Fitting a minibinder to an acidic surface

A surface rich in aspartate and glutamate is comfortable in water, so a binder has to compensate for the water it displaces with well-placed charges, hydrogen bonds and packing. This site on a DUF302 domain-containing protein from Microbacterium posed that problem, with a tryptophan lying among its acidic side chains.

The target sequence: MSYRTADEAADHGARRISLRVAAPFDELRARIEAEVPELDRDDLDAVAGGRTPWDDFVRGLAWEAPNGFVRLSSDDLGRVLSVAGRDAAAVGYLLMDWAAAARIHRIEPTALLYLPVRMLLVARGDEVALTLEQPGPHLASFGLNKLTQAGVELDRRLGDLLEALDIARPAALRR

The starting minibinder, 80 residues long: SEERRLQHKAAAFYRMLRKDKGGSAETEAFLKSILEEFKDNDEAIEILEELLDDAAEESTISAASVAAMQEVLQRFIAAR

The predicted pose of the binder on its target:
Amino acid sequence: MSYRTADEAADHGARRISLRVAAPFDELRARIEAEVPELDRDDLDAVAGGRTPWDDFVRGLAWEAPNGFVRLSSDDLGRVLSVAGRDAAAVGYLLMDWAAAARIHRIEPTALLYLPVRMLLVARGDEVALTLEQPGPHLASFGLNKLTQAGVELDRRLGDLLEALDIARPAALRR
Amino acid sequence: SEERRLQHKAAAFYRMLRKDKGGSAETEAFLKSILEEFKDNDEAIEILEELLDDAAEESTISAASVAAMQEVLQRFIAAR
Repeated sequence: MSYRTADEAADHGARRISLRVAAPFDELRARIEAEVPELDRDDLDAVAGGRTPWDDFVRGLAWEAPNGFVRLSSDDLGRVLSVAGRDAAAVGYLLMDWAAAARIHRIEPTALLYLPVRMLLVARGDEVALTLEQPGPHLASFGLNKLTQAGVELDRRLGDLLEALDIARPAALRR
Repeated sequence: SEERRLQHKAAAFYRMLRKDKGGSAETEAFLKSILEEFKDNDEAIEILEELLDDAAEESTISAASVAAMQEVLQRFIAAR
């Protein structure tokens, strides 16, 4: 016996943004982690458990995460992969915008596939390769105006984050 | 920049308030350090007033903590 299913596949465009930043790896990592706070698990539990009303949660995020993003994770990929014989620093971040996620969820829950935003840092000599996928094209792929608008807003907030890190805003993330 | 430094300190202060159970000396000292650093910046005072007004509306932040910090801020304003 198997589950009854229906399936659909869709191709869509994606844009990978790659930046070379003339900065020491550890310095840029520390700046990102200062600019994008990690949200306590207890805070999320309080929201999910009904102890913190949604409006209070979003109000607090506006103060604690001025660029809209918090780190769901920071993964030291280089620490693990150096055991495989490549000694290159690499950190992966999952950047969540909970206010955006709530709007997206109300419109089309399956679009949550494209949150959190993934950003990768890799050491390249005395530079850092900073790589991410642009949210806009992902959300636009659903053909729903309100999702396209949410994607444009996420692109803008990523651009703002890069500017806060003293990184020139790439053309793809223009307002 | 001065604006970015203020943003970071305000964010840190808000996080301390959410963990403070009754107006701790540590939280008060941190607020006083911000006030001393930005004492000639009227926008910083305005931002801290807005922060405390928002904190007063969050149900999980201690009302006693917010009231204590509001008193510190008002004493600072009166002494300028």

The binder's first helix presented R4, H8, A11, Y14, R15, R18 and K19. Its third helix gathered I47, E50, L51 and D54 around the target's W63, and the following loop laid E58, S59 and T60 near the target's T52 and D56. All structures and outcomes here came from computation, not from experiment. Each design was built on the running best, initially the starting sequence, and compared with it.

The first design, Y14F/S59P, scored far below the start. Y14 had rested against the target's G60, W63 and E64, while S59 had hydrogen bonded to the target's D56 through both backbone and side chain. Phenylalanine lacks tyrosine's hydroxyl, and proline can donate neither of serine's bonds. No reliable binding arrangement emerged, so the cost could not be traced to either swap.

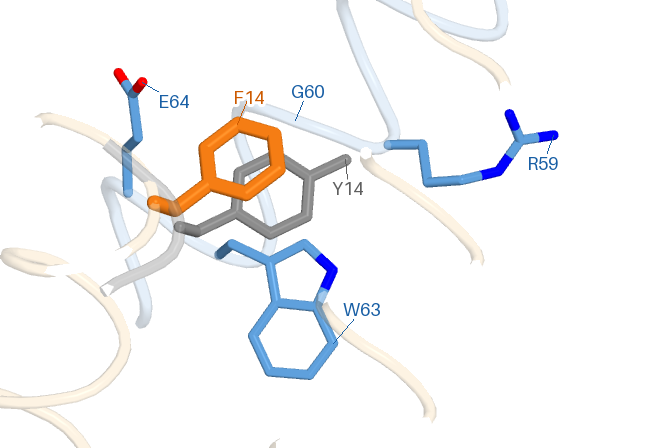
Y14F, with the old side chain in gray, the new one in orange and the target's R59, G60, W63 and E64 in blue. These views use one predicted model apiece and draw its polar contacts as dashes; the text follows the consensus of the predictions, so the two can differ.

Y14F/T60S was predicted to weaken binding. Both swaps were small, removing a hydroxyl from the first helix and a methyl group from the loop threonine that lay against the target's T52. Either might have loosened the fit, but the modelled complex was too uncertain to tell.

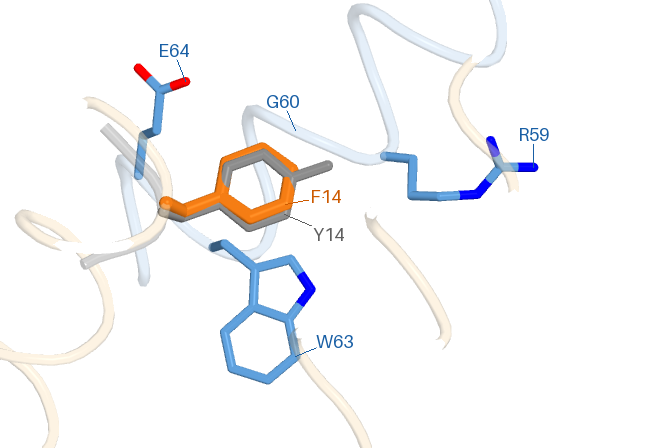
Y14F beside the target's R59, G60, W63 and E64.

Pairing Y14F with D54W gave a design that scored far below the running best. The binder's D54 had touched the target's R59 and hydrogen bonded to its W63. Tryptophan is much bulkier and has no carboxylate to accept that bond, a plausible liability, although there was no dependable structure to confirm it.

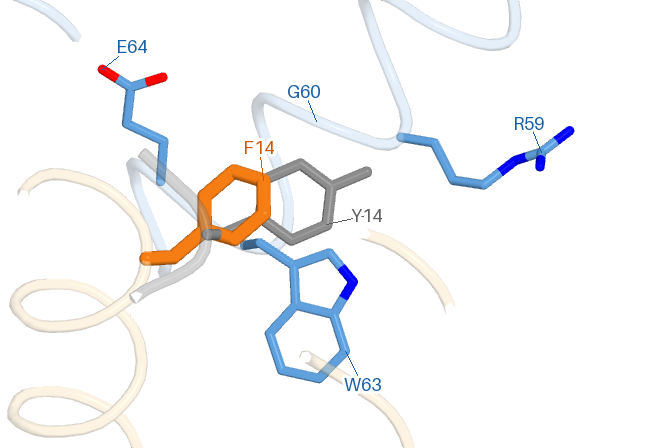
The Y14F swap, with target residues R59, G60, W63 and E64.

For E50I/D54T, the prediction was much weaker binding. These third-helix acids had both contacted the target's W63, and their replacements could not be placed with confidence. Isoleucine and threonine branch close to the backbone, which may have suited the helix or the fit around the ring poorly.

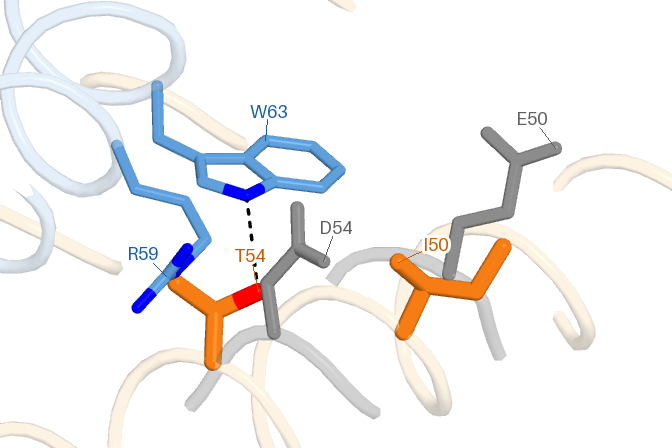
E50I and D54T near the target's R59 and W63.

A11R/K19R scored far below the running best. In the first helix, A11 had sat against the target's E64, and K19 had formed salt bridges with its D40 and D43. Arginine complements acids in principle, but its large, flat tip needs room and a suitable angle. Crowding was one possible explanation, left open by an unreliable model.

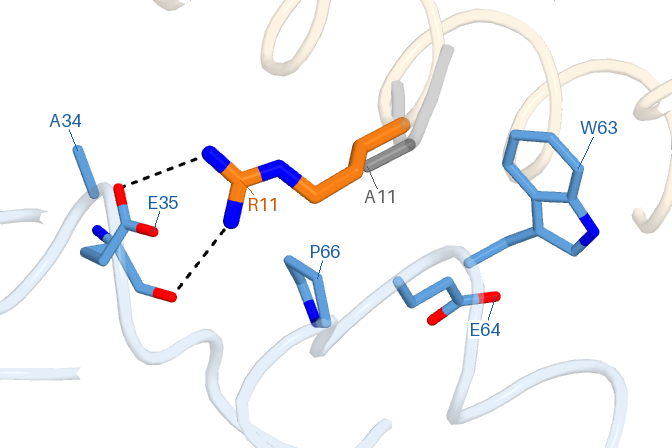
A11R among the target's A34, E35, W63, E64 and P66.

R4M/S59L was expected to weaken binding greatly. R4, early in the first helix, had paired with the target's D166 and hydrogen bonded to the backbone of its A164. Methionine can do neither, and leucine removed the loop hydroxyl that had met the target's D56. Those polar losses may have mattered, though the new contacts remained unresolved.

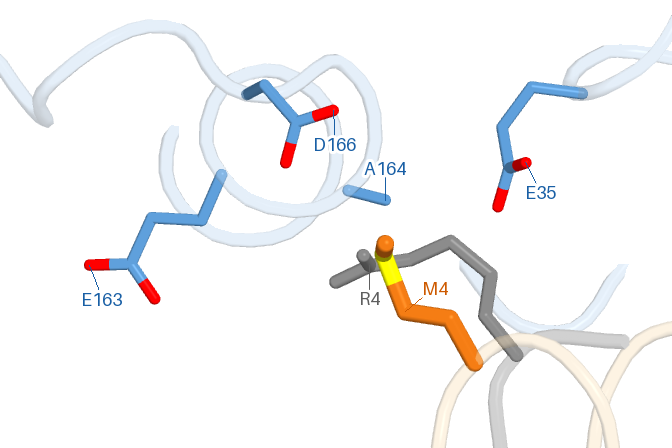
R4M with the target's E35, E163, A164 and D166.

Y14F/T60Q scored far below the running best. Glutamine put a long, flexible side chain where compact threonine had met the target's T52, and the binder found no convincing placement. The repeated declines with Y14F cast suspicion on losing the tyrosine hydroxyl, but that swap was never tested alone.

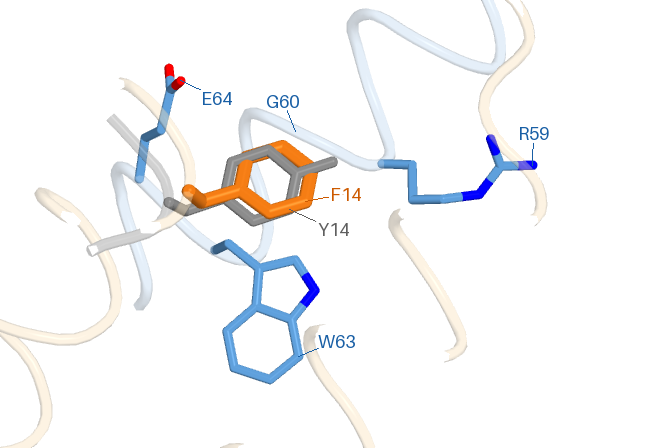
Y14F shown against R59, G60, W63 and E64 of the target.

With A11Y/I47L, predicted binding weakened sharply. Tyrosine introduced a large ring where a methyl group had faced the target's E64, while leucine reshaped a third-helix contact with the target's W63. Either could have disturbed close packing, and the model offered no trustworthy contacts to distinguish them.

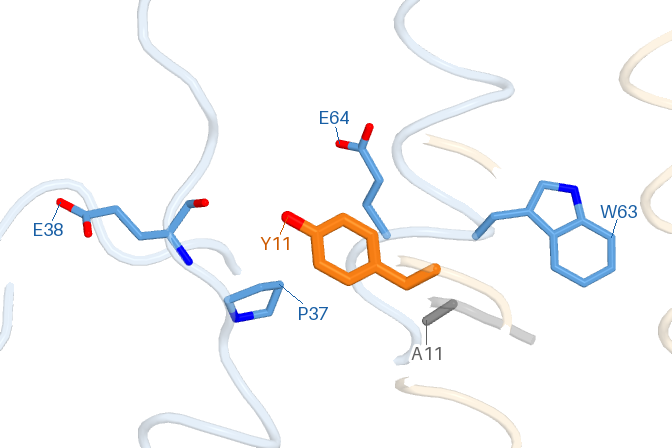
A11Y near the target's P37, E38, W63 and E64.

L51M/T60S scored below the running best. Methionine kept leucine's contact between the third helix and the target's W63. Serine, however, only grazed the target's T52 and D56, whereas threonine had nestled against T52. The looser loop contact may have contributed, although a cost from the more flexible methionine could not be excluded.

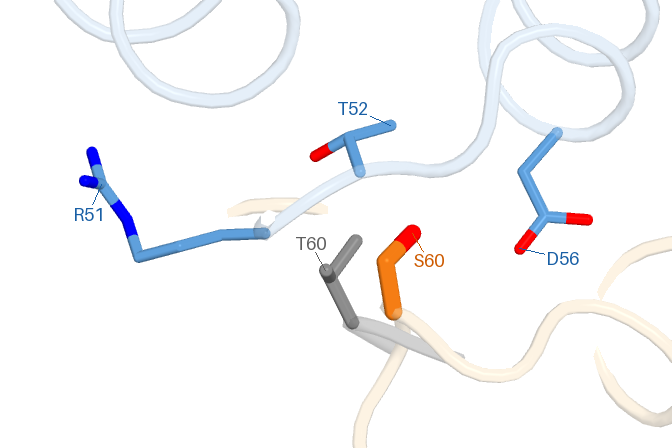
T60S beside the target's R51, T52 and D56.

R4E/H8W was predicted to weaken binding severely. Glutamate reversed the charge facing the target's D166, probably turning attraction into repulsion. Tryptophan enlarged the first-helix histidine that had leaned on the target's E35 and hydrogen bonded to it. Where the new side chains would settle was unclear.

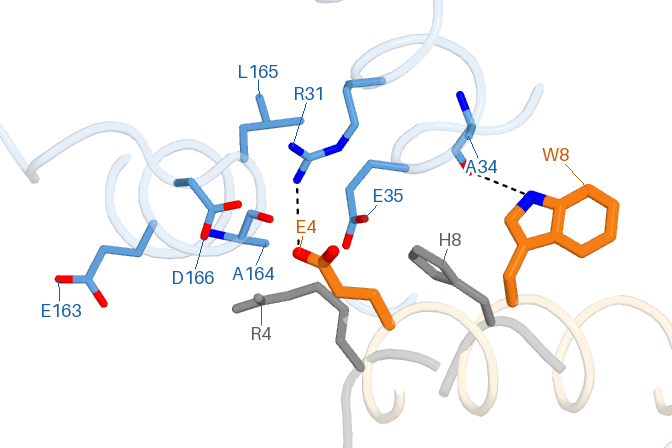
R4E and H8W with nearby target residues, including E35, A164 and D166.

A11L/R15L scored far below the running best. Both original residues had touched the target's E64, with R15 also hydrogen bonding to its backbone. Leucine side chains offer neither charge nor hydrogen bonds, so the pair may have been too oily for this acidic patch. The variant yielded no credible complex of its own.

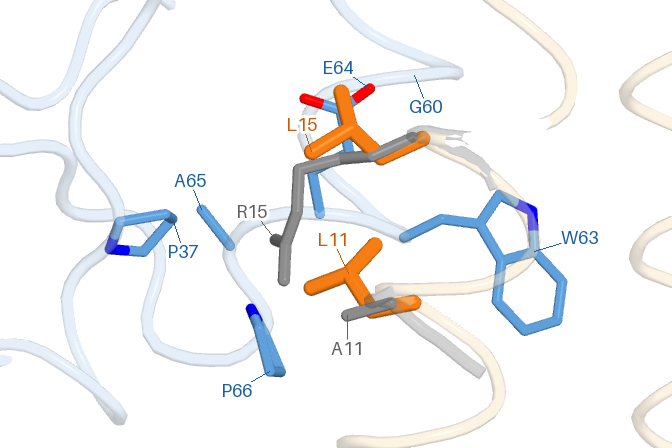
A11L and R15L laid onto the earlier design's pose, near the target's P37, W63, E64 and P66.

Much weaker binding was predicted for R15Y/K19R. Tyrosine removed a positive charge near the target's E64, while arginine preserved the charge facing its D40 and D43 but altered the geometry. No firm arrangement was found, so the contacts could not say which change mattered.

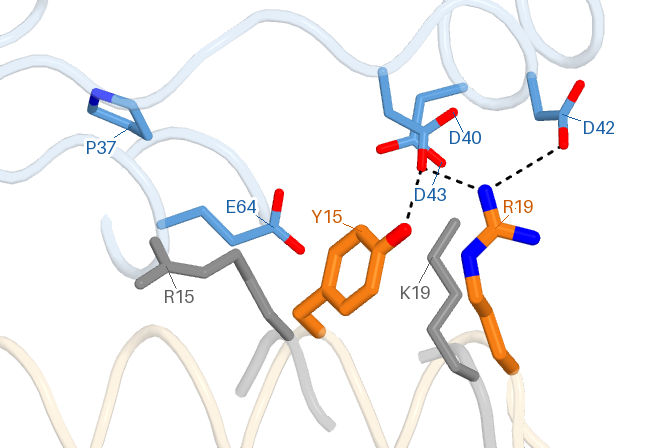
R15Y and K19R with the target's P37, D40, D42, D43 and E64.

A11F/E58A scored below the running best. Phenylalanine kept alanine's contact with the target's E64 and also reached its W63 and P66, and the binder's R15 gained a salt bridge to the target's D43. In the loop, however, alanine only brushed the target's D56 and R59, where glutamate had lain against D56. That loss, or strain from the larger ring, may have outweighed the gains.

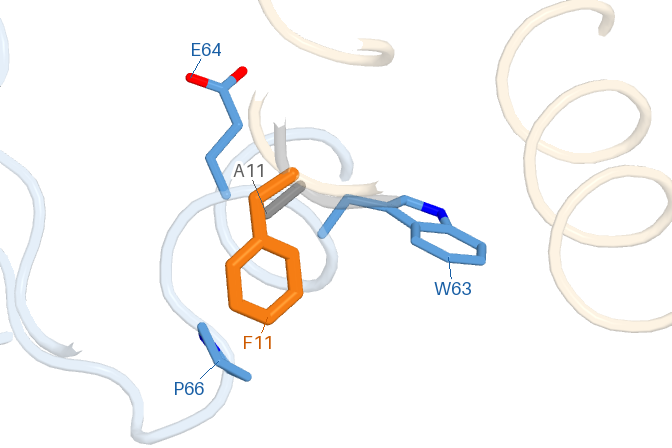
A11F next to the target's W63, E64 and P66.

E58M/S59P scored above the running best and took its place. Methionine lay against the target's D56 and R59, replacing a glutamate that had contacted only D56. Proline gave up serine's hydrogen bonds and scarcely reached that aspartate, while the binder's R15 picked up a contact with the target's P37. Exchanging an acid beside another acid for a long neutral chain plausibly relieved repulsion while preserving packing, and proline may have stiffened the loop. Neither swap could take sole credit, and both were carried forward.

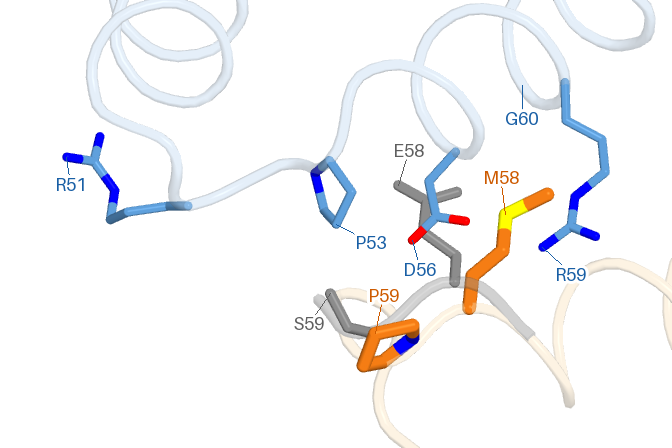
E58M and S59P with the target's R51, P53, D56, R59 and G60.

On this new background, L51M/M58V was predicted to weaken binding greatly. Position 51 still met the target's W63, but the shorter valine lost the target's R59 and hardly reached its D56, and the binder's T60 came away from the target's T52. New contacts from A11 to the target's P66 and from R15 to the backbone of the target's A34 did not compensate. Reach at position 58 seemed important, though L51M could have shared the blame.

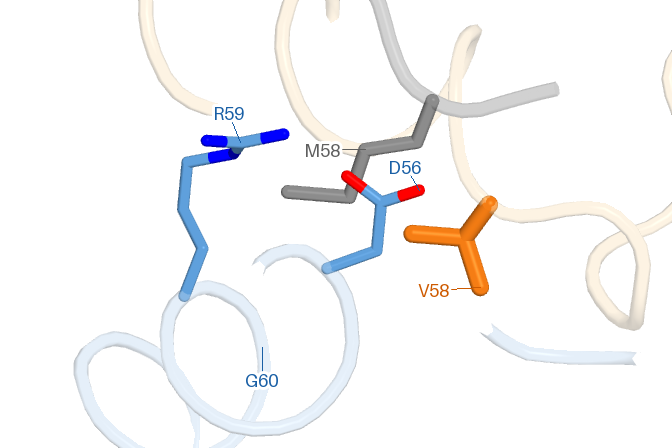
M58V near the target's D56, R59 and G60.

R15K/T60S was predicted to strengthen binding, and both swaps were kept. Lysine still rested on the target's E64 but left its P37, and the hydrogen bond moved from the target's backbone at E64 to that at E38. Serine retained contact with the target's T52 and bonded to its D56 through backbone and side chain, much as S59 once had. The binder's D54 also gained a salt bridge to the target's R59. T60S had earlier appeared in lower-scoring designs, so any benefit may have depended on the remodelled loop or on the accompanying lysine.

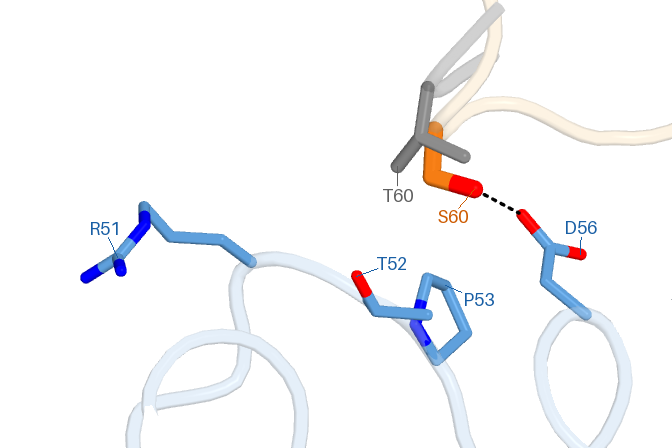
T60S with the target's R51, T52, P53 and D56.

The best design overall was R15K/E58M/S59P/T60S, which scored far above the start and had a confidently predicted interface.

Its sequence: SEERRLQHKAAAFYKMLRKDKGGSAETEAFLKSILEEFKDNDEAIEILEELLDDAAEMPSISAASVAAMQEVLQRFIAAR

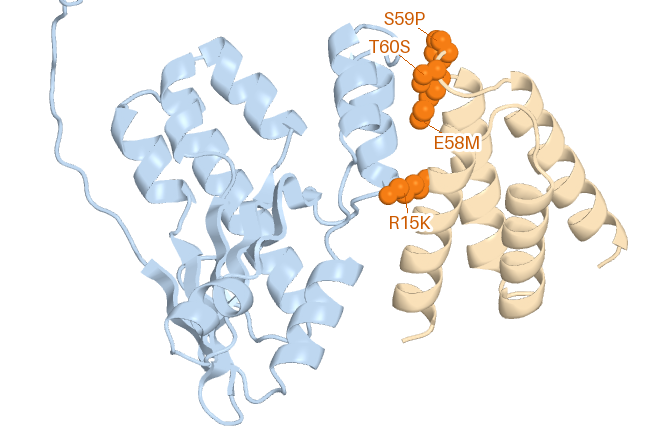
The whole final complex, with the target in pale blue, the binder in pale orange and the side chains that differ from the start as orange spheres.

Along the binder's first helix, the predictions favored positive charges and hydrogen bond donors. R18 paired with the target's D43 and E64, and K19 with its D40 and D43, while R4 and K15 bonded to target backbone and H8 to the target's E35. A small A11 and an aromatic Y14 completed that face. Around the target's W63, the preferred binder residues remained I47, E50, L51 and D54, with D54 and E57 supplying negative charge for the target's R59. In the loop, the favored combination was a long neutral side chain at 58, proline at 59 and a small donor at 60 to meet the target's D56.

The predictions argued against enlarging binder position 11, shortening 58, removing the positive charge at 4 or 15, or altering the residues around the target's tryptophan. Even the mild Y14F, K19R and L51M appeared only in designs that scored lower. Because every swap came with a partner, these cautions apply most firmly to the combinations tried.